# Mutating an antibody against a Lutibacter glycosyl transferase

A phenylalanine on a β-strand marked the centre of the binding site on the target, a family 2 glycosyl transferase from Lutibacter, or possibly one domain of it. The binder was an antibody Fv. All structures and binding effects described here were computed, not measured.

Target sequence: MKSGIVIVLTNKEEEINTQGIESFLNENREINICFVNNGSTDKTLNVLELLNKKFPKNLSVVNIKNNKGEDAALKVGFRYLLNKKNIIKINFSNHLNLNKMRLFSEISGKLLLNA

Starting design: VH: QVQLVQSGAEVKKPGSSVKVSCKASGGTFRYQPISWVRQAPGQGLEWMGWIIPFVGYTNYAQKFQGRVIITADESSNTAYMELNSLKSEDTAVYYCAKLPVKFVIKNEDDDDEYEDIWGQGTMVTVSS VL: DIVLTQTPLSLPVSLGDQASISCRSSQSLLDDDGDNYLHWYLQKPGQSPKLLIYKVSNRASGVPDRFSGSGSGTDFTLKISRVEAEDLGVYFCSQENEKNIITFGAGTKLELK

Predicted starting complex, target first:
Amino acid sequence: MKSGIVIVLTNKEEEINTQGIESFLNENREINICFVNNGSTDKTLNVLELLNKKFPKNLSVVNIKNNKGEDAALKVGFRYLLNKKNIIKINFSNHLNLNKMRLFSEISGKLLLNA
Amino acid sequence: QVQLVQSGAEVKKPGSSVKVSCKASGGTFRYQPISWVRQAPGQGLEWMGWIIPFVGYTNYAQKFQGRVIITADESSNTAYMELNSLKSEDTAVYYCAKLPVKFVIKNEDDDDEYEDIWGQGTMVTVSS
Amino acid sequence: DIVLTQTPLSLPVSLGDQASISCRSSQSLLDDDGDNYLHWYLQKPGQSPKLLIYKVSNRASGVPDRFSGSGSGTDFTLKISRVEAEDLGVYFCSQENEKNIITFGAGTKLELK
Repeated sequence: MKSGIVIVLTNKEEEINTQGIESFLNENREINICFVNNGSTDKTLNVLELLNKKFPKNLSVVNIKNNKGEDAALKVGFRYLLNKKNIIKINFSNHLNLNKMRLFSEISGKLLLNA
Repeated sequence: QVQLVQSGAEVKKPGSSVKVSCKASGGTFRYQPISWVRQAPGQGLEWMGWIIPFVGYTNYAQKFQGRVIITADESSNTAYMELNSLKSEDTAVYYCAKLPVKFVIKNEDDDDEYEDIWGQGTMVTVSS
Repeated sequence: DIVLTQTPLSLPVSLGDQASISCRSSQSLLDDDGDNYLHWYLQKPGQSPKLLIYKVSNRASGVPDRFSGSGSGTDFTLKISRVEAEDLGVYFCSQENEKNIITFGAGTKLELK
């Protein structure tokens, strides 16, 4: 069974901890992240697409050209993950928080089974 | 407290369709699957499917695939179940319910609450 | 689809009796988390069903401790240590598989002799 995280970002180029996300994904190979770029005008999308190239299997980027509000972005992210096979647990946020992402991974039971 | 209130009883002819409503009040329901379960007179429970209201994502039991359509209207906090091509064996009480499920969409700190919420049931009678 | 077989289908009792109801699954219900997603419901006459036990052995809120559940894999049991009048009705087991498909057992009617 797989778990997913939807993260909706708008103009967050300075808040994307690229190294932290890479470390998280290397430690949590069964977690799927869907970033939804919601109408950013800075380099947010560029940063997300570079991460996607490094983790094409477990990280996806969906682009919304013009900011449609958080609900529209969440719907896009949820639909993306729900169409993937075997994703039954989804966490979501409007900001990047690696501590909460790690907690979600632990609650999903995968890290506890590997300890 | 979240409550589920269903539309009233219906009498239908074979071959027609029925659409039962299920209005939620008193809580957040957006990310939680809402199931439809039916019970023929004197019989057991039969799960038909669920919907996640916020996204409109549905999951149907194989037996009902192609005949049932489950929808939701966020603005009225109401879910709907439509059953088509009715037959006499579709005579049953139809429940909407929030059931304990594996499927979870959570905003960060949600607890696993194993509580169920059932509507009062809607009797649908199919007879000529 | 996973089939749940309940026995007995009818269980006549006197008040104060111990009661035991079986639910057998056509496939193991043990998932990757080490959990069995097997639940028990009671439907009292004229009412909607109500959750009693979730994930085999956990009592739902407000359920008296005379109700207990046990089992693993394919064989599950609901026990009532001392049957009271409010316990009469139909008991259903249910499961949810990896595709989020829910099925119910046929029910066990707990009724007075």

Numbering is sequential along each chain; residues not labelled heavy or light are the target's. Initially, heavy CDR-H3 paired backbone to backbone with I88, I90 and that phenylalanine, F92, while CDR-H1 and CDR-H2 covered the helix bearing D71, K75 and F78. Each step was made on, and compared with, the working design, the best so far.

## Step 1. Light D31E

Light D31E, in CDR-L1, left predicted binding about as it was. The aspartate had only grazed M1, and the longer glutamate found no stable partner, suggesting a peripheral position. The mutation was not kept.

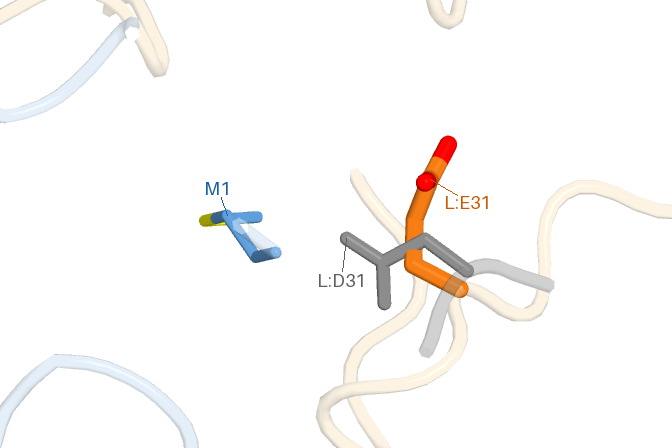
Light D31E beside target M1, with the old side chain gray, the new one orange and target residues blue. Each close-up shows one of several predicted models, with close polar atoms joined by dashes; the text counts only contacts that most of the models share.

## Step 2. Heavy E108R

When heavy E108R was tried in CDR-H3, modelled binding held roughly steady. The glutamate had formed a salt bridge with K100 and a backbone hydrogen bond to N91, whereas arginine merely brushed N91. The salt bridge thus seemed dispensable, but the working design stayed unchanged.

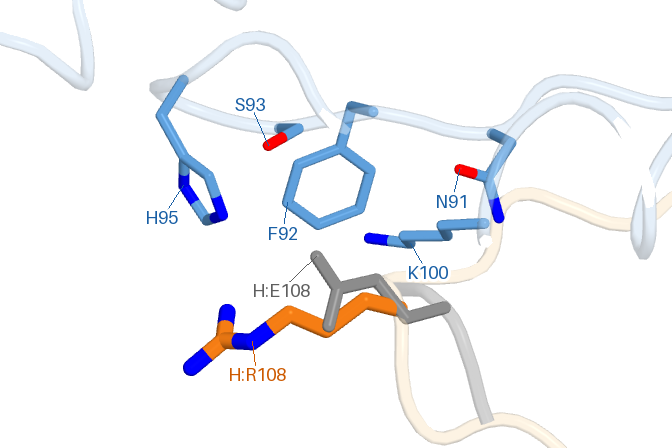
Heavy E108R with target N91, H95 and K100.

## Step 3. Heavy Y57K and N107P

Introducing heavy Y57K and N107P gave tighter predicted binding. Position 57, in CDR-H2, still lay against L82, and position 107, in CDR-H3, against F92. Heavy V55 gained packing with R79, and heavy E108 with S93. Proline may have stiffened the loop, although the mutations' shares could not be separated. Both entered the working design.

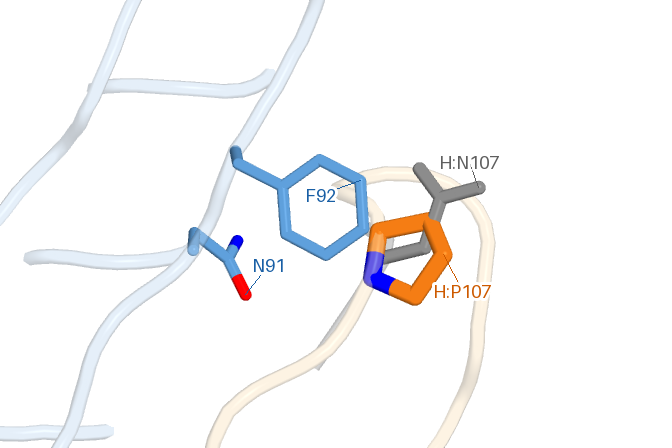
Heavy N107P with target N91 and F92.

## Step 4. Heavy Y31F, light D32N and Y37R

Heavy Y31F, light D32N and light Y37R, all in the first CDRs, greatly weakened predicted binding. Phenylalanine kept the tyrosine's packing on F78 and F92. The light mutations removed faint contacts with M1 and K89, and heavy E108 lost hold of S93 and H95. Adding positive charge near K89 may have hurt, but no single cause was isolated. All were discarded.

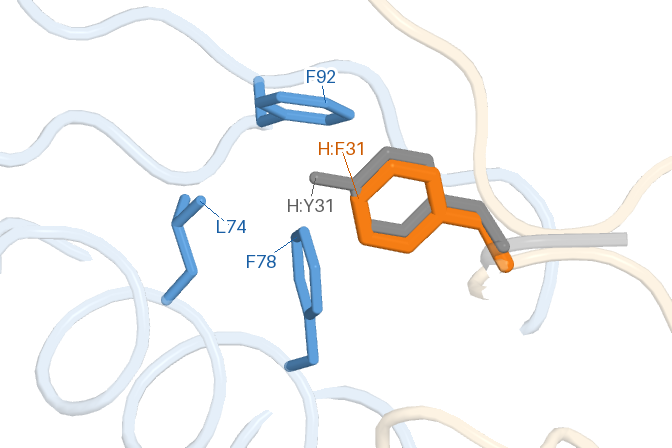
Heavy Y31F with target L74, F78 and F92.

## Step 5. Heavy E108M

With heavy E108M, modelled binding rose. Methionine gave up the glutamate's hydrogen bonds to S93 and H95, kept its backbone bond with F92, and packed against I5, N91, S93, K100 and M101. Heavy D109 lost a salt bridge with K100, yet the flexible, nonpolar chain apparently suited this partly hydrophobic recess better than either charged residue. It was carried forward.

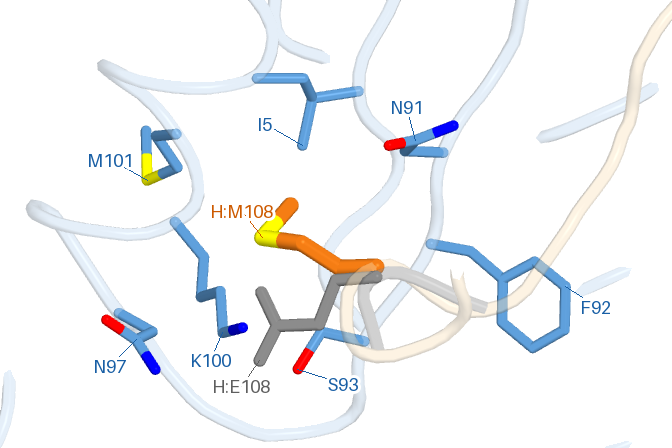
Heavy E108M among target I5, N91, S93, K100 and M101.

## Step 6. Heavy P107V and D109Y, light G34W

Introducing heavy P107V, heavy D109Y and light G34W produced much looser predicted binding. Valine still touched F92, tyrosine packed on K100 where aspartate had been marginal, and tryptophan, like the CDR-L1 glycine, made no lasting contact. These contacts did not explain the decline, and the set was dropped.

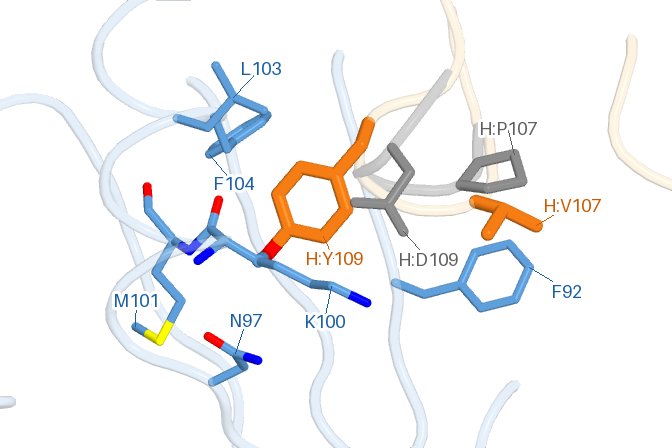
Heavy D109Y and P107V near target F92 and K100, with the old binder laid onto the new pose.

## Step 7. Heavy F54E and K106Y, light D32Q

Heavy F54E, heavy K106Y and light D32Q sharply weakened predicted binding. The CDR-H2 phenylalanine had packed on D71, L74, K75 and F78; glutamate only skimmed K75 and R79, and heavy R30 lost its salt bridge with D71. Tyrosine preserved the strand pairing and reached target F104, while glutamine grazed M1 and L112. Uncovering the helix was a plausible, unproven cause. None was retained.

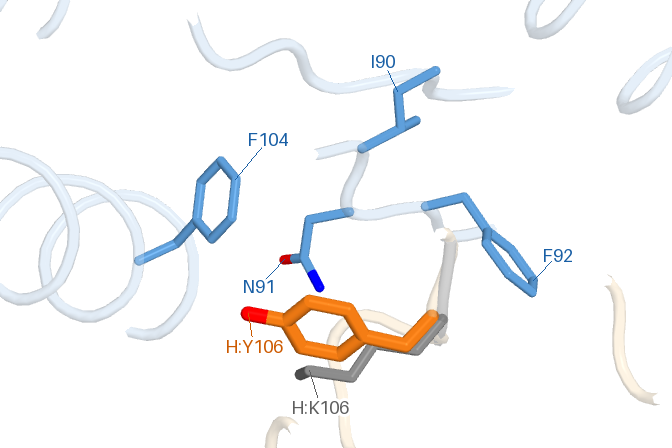
Heavy K106Y with target I90, N91, F92 and F104.

## Step 8. Heavy P107V

When heavy P107V was tried alone, modelled binding fell steeply. Both residues packed on F92, so the contacts offered no explanation. Proline's ring restricts the backbone and may have held the loop in a suitable shape. This mutation could also account for much of the loss in step 6. Proline stayed.

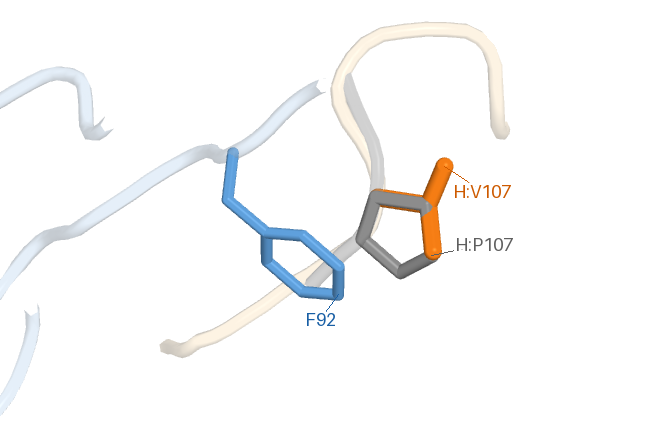
Heavy P107V against target F92.

## Step 9. Heavy F54R and K57E

Introducing heavy F54R and K57E loosened predicted binding. Arginine formed a salt bridge and a hydrogen bond with D71, but left L74 and F78 and brought its charge close to K75. Glutamate lost the lysine's packing on L82. The polar gains apparently did not repay the nonpolar losses, and the pair was rejected.

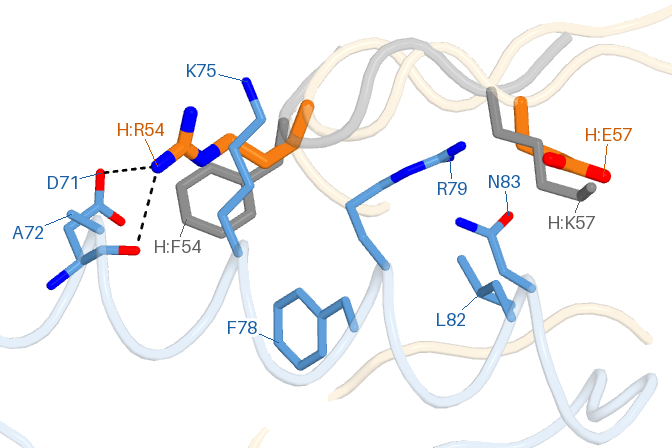
Heavy F54R and K57E with target D71, K75, F78 and L82.

## Step 10. Heavy F103S

Heavy F103S, in CDR-H3, weakened predicted binding. Phenylalanine had spanned L82 and I88, whereas serine reached only I88. A small polar side chain probably covered this hydrophobic patch poorly, and it was not adopted.

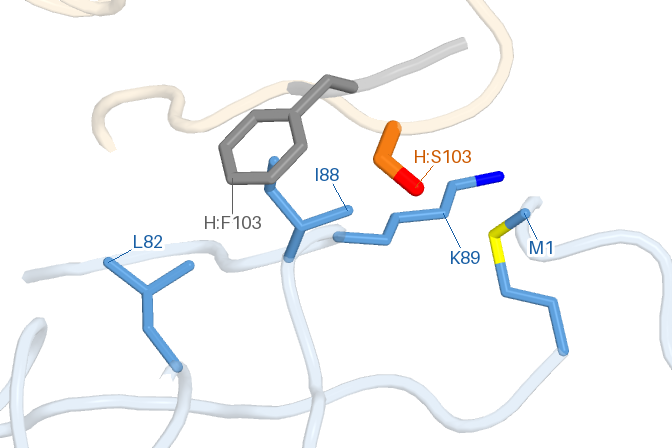
Heavy F103S with target L82 and I88.

## Step 11. Heavy K106S

With heavy K106S, modelled binding dropped. Serine kept the backbone bonds with I90 and F92 and hydrogen-bonded to N91, but the lysine's packing on N91 disappeared, as did that of heavy M108 on I5. The long side chain may have helped seat the loop, and lysine remained.

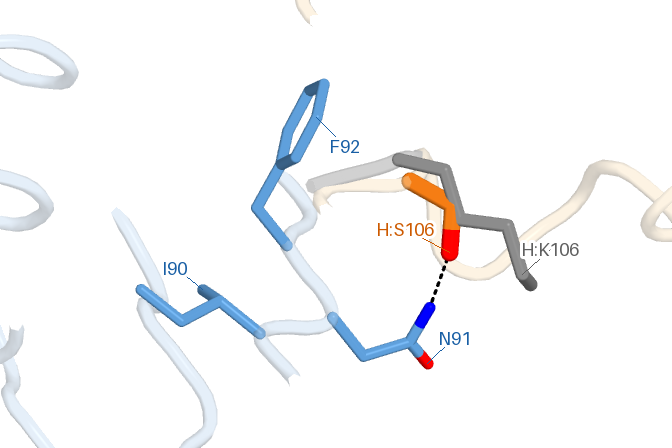
Heavy K106S with target I90, N91 and F92.

## Step 12. Heavy K106G and light D33S

Introducing heavy K106G and light D33S made predicted binding far looser. The lysine had paired with I90 and F92, and the CDR-L1 aspartate had formed a salt bridge with K89. The mutant could not be placed reliably, so its contacts were unknown. Glycine's flexibility, the lost charge or both might have been responsible. Neither mutation was kept.

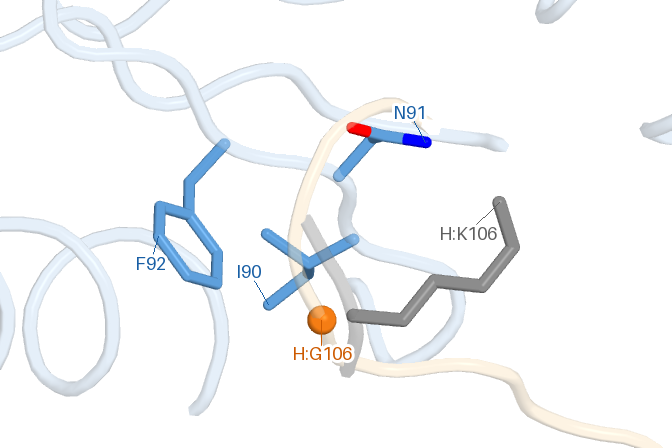
Heavy K106G with target I90, N91 and F92.

## Step 13. Heavy F54Y and P107T

Heavy F54Y and P107T severely weakened predicted binding, and the model settled on no trustworthy arrangement. Tyrosine added a hydroxyl to the ring that had lain on L74 and F78, while threonine replaced the proline against F92. Given step 8, losing proline might have sufficed, so tyrosine could not be judged separately. Both were set aside.

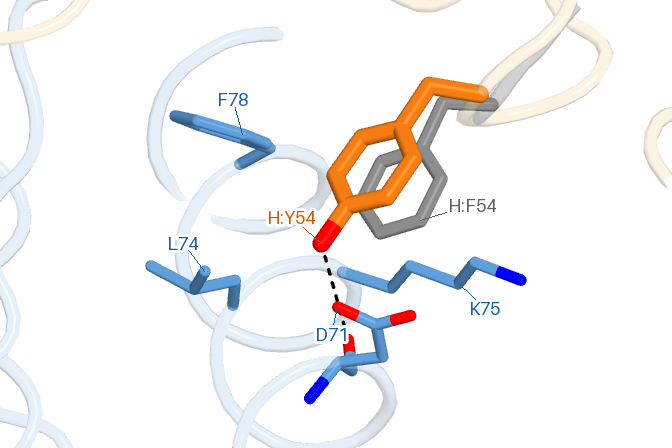
Heavy F54Y with target D71, L74, K75 and F78.

## Step 14. Heavy R30K, F103L and V104T

When heavy R30K, F103L and V104T were tried, modelled binding rose. Lysine, in CDR-H1, preserved the salt bridge with D71. Threonine, β-branched like valine and suited to strands, kept the backbone bonds with I88 and I90. Leucine packed on I88 but, like serine earlier, missed L82, suggesting that hydrophobic bulk mattered more than that particular contact. The contacts did not explain the gain or single out a mutation. All three were kept.

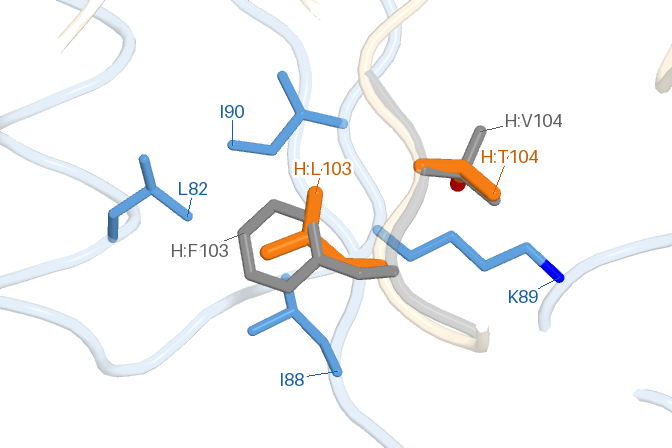
Heavy V104T and F103L with target L82, I88, K89 and I90.

## What the target favored

The best design carried heavy R30K, Y57K, F103L, V104T, N107P and E108M. It was predicted to bind far better than the start, through a confidently modelled interface.

Final design: VH: QVQLVQSGAEVKKPGSSVKVSCKASGGTFKYQPISWVRQAPGQGLEWMGWIIPFVGKTNYAQKFQGRVIITADESSNTAYMELNSLKSEDTAVYYCAKLPVKLTIKPMDDDDEYEDIWGQGTMVTVSS VL: DIVLTQTPLSLPVSLGDQASISCRSSQSLLDDDGDNYLHWYLQKPGQSPKLLIYKVSNRASGVPDRFSGSGSGTDFTLKISRVEAEDLGVYFCSQENEKNIITFGAGTKLELK

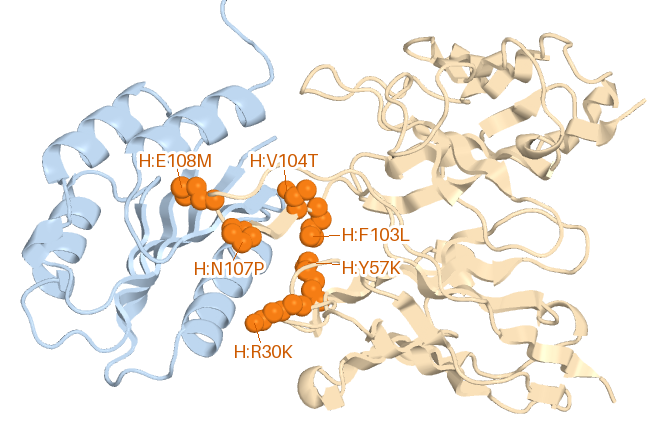
The final complex, with the target pale blue, the binder pale orange and side chains differing from the start as orange spheres.

The predictions favored a CDR-H3 paired with the I88–F92 strand through the backbones of heavy 104, 106 and 108. Along it, they preferred a sizeable hydrophobic residue at heavy 103, lysine at 106, proline at 107 and methionine at 108, reaching I5 and M101. Heavy Y31 and I105 covered F78 and F92, heavy F54 lay on the helix, and a positive residue at heavy 30 met D71.

The predictions argued against replacing heavy P107 or putting serine at heavy 103 or 106. Charged residues at heavy 54 and glycine at heavy 106 also looked unfavorable, although these were tested only alongside other mutations.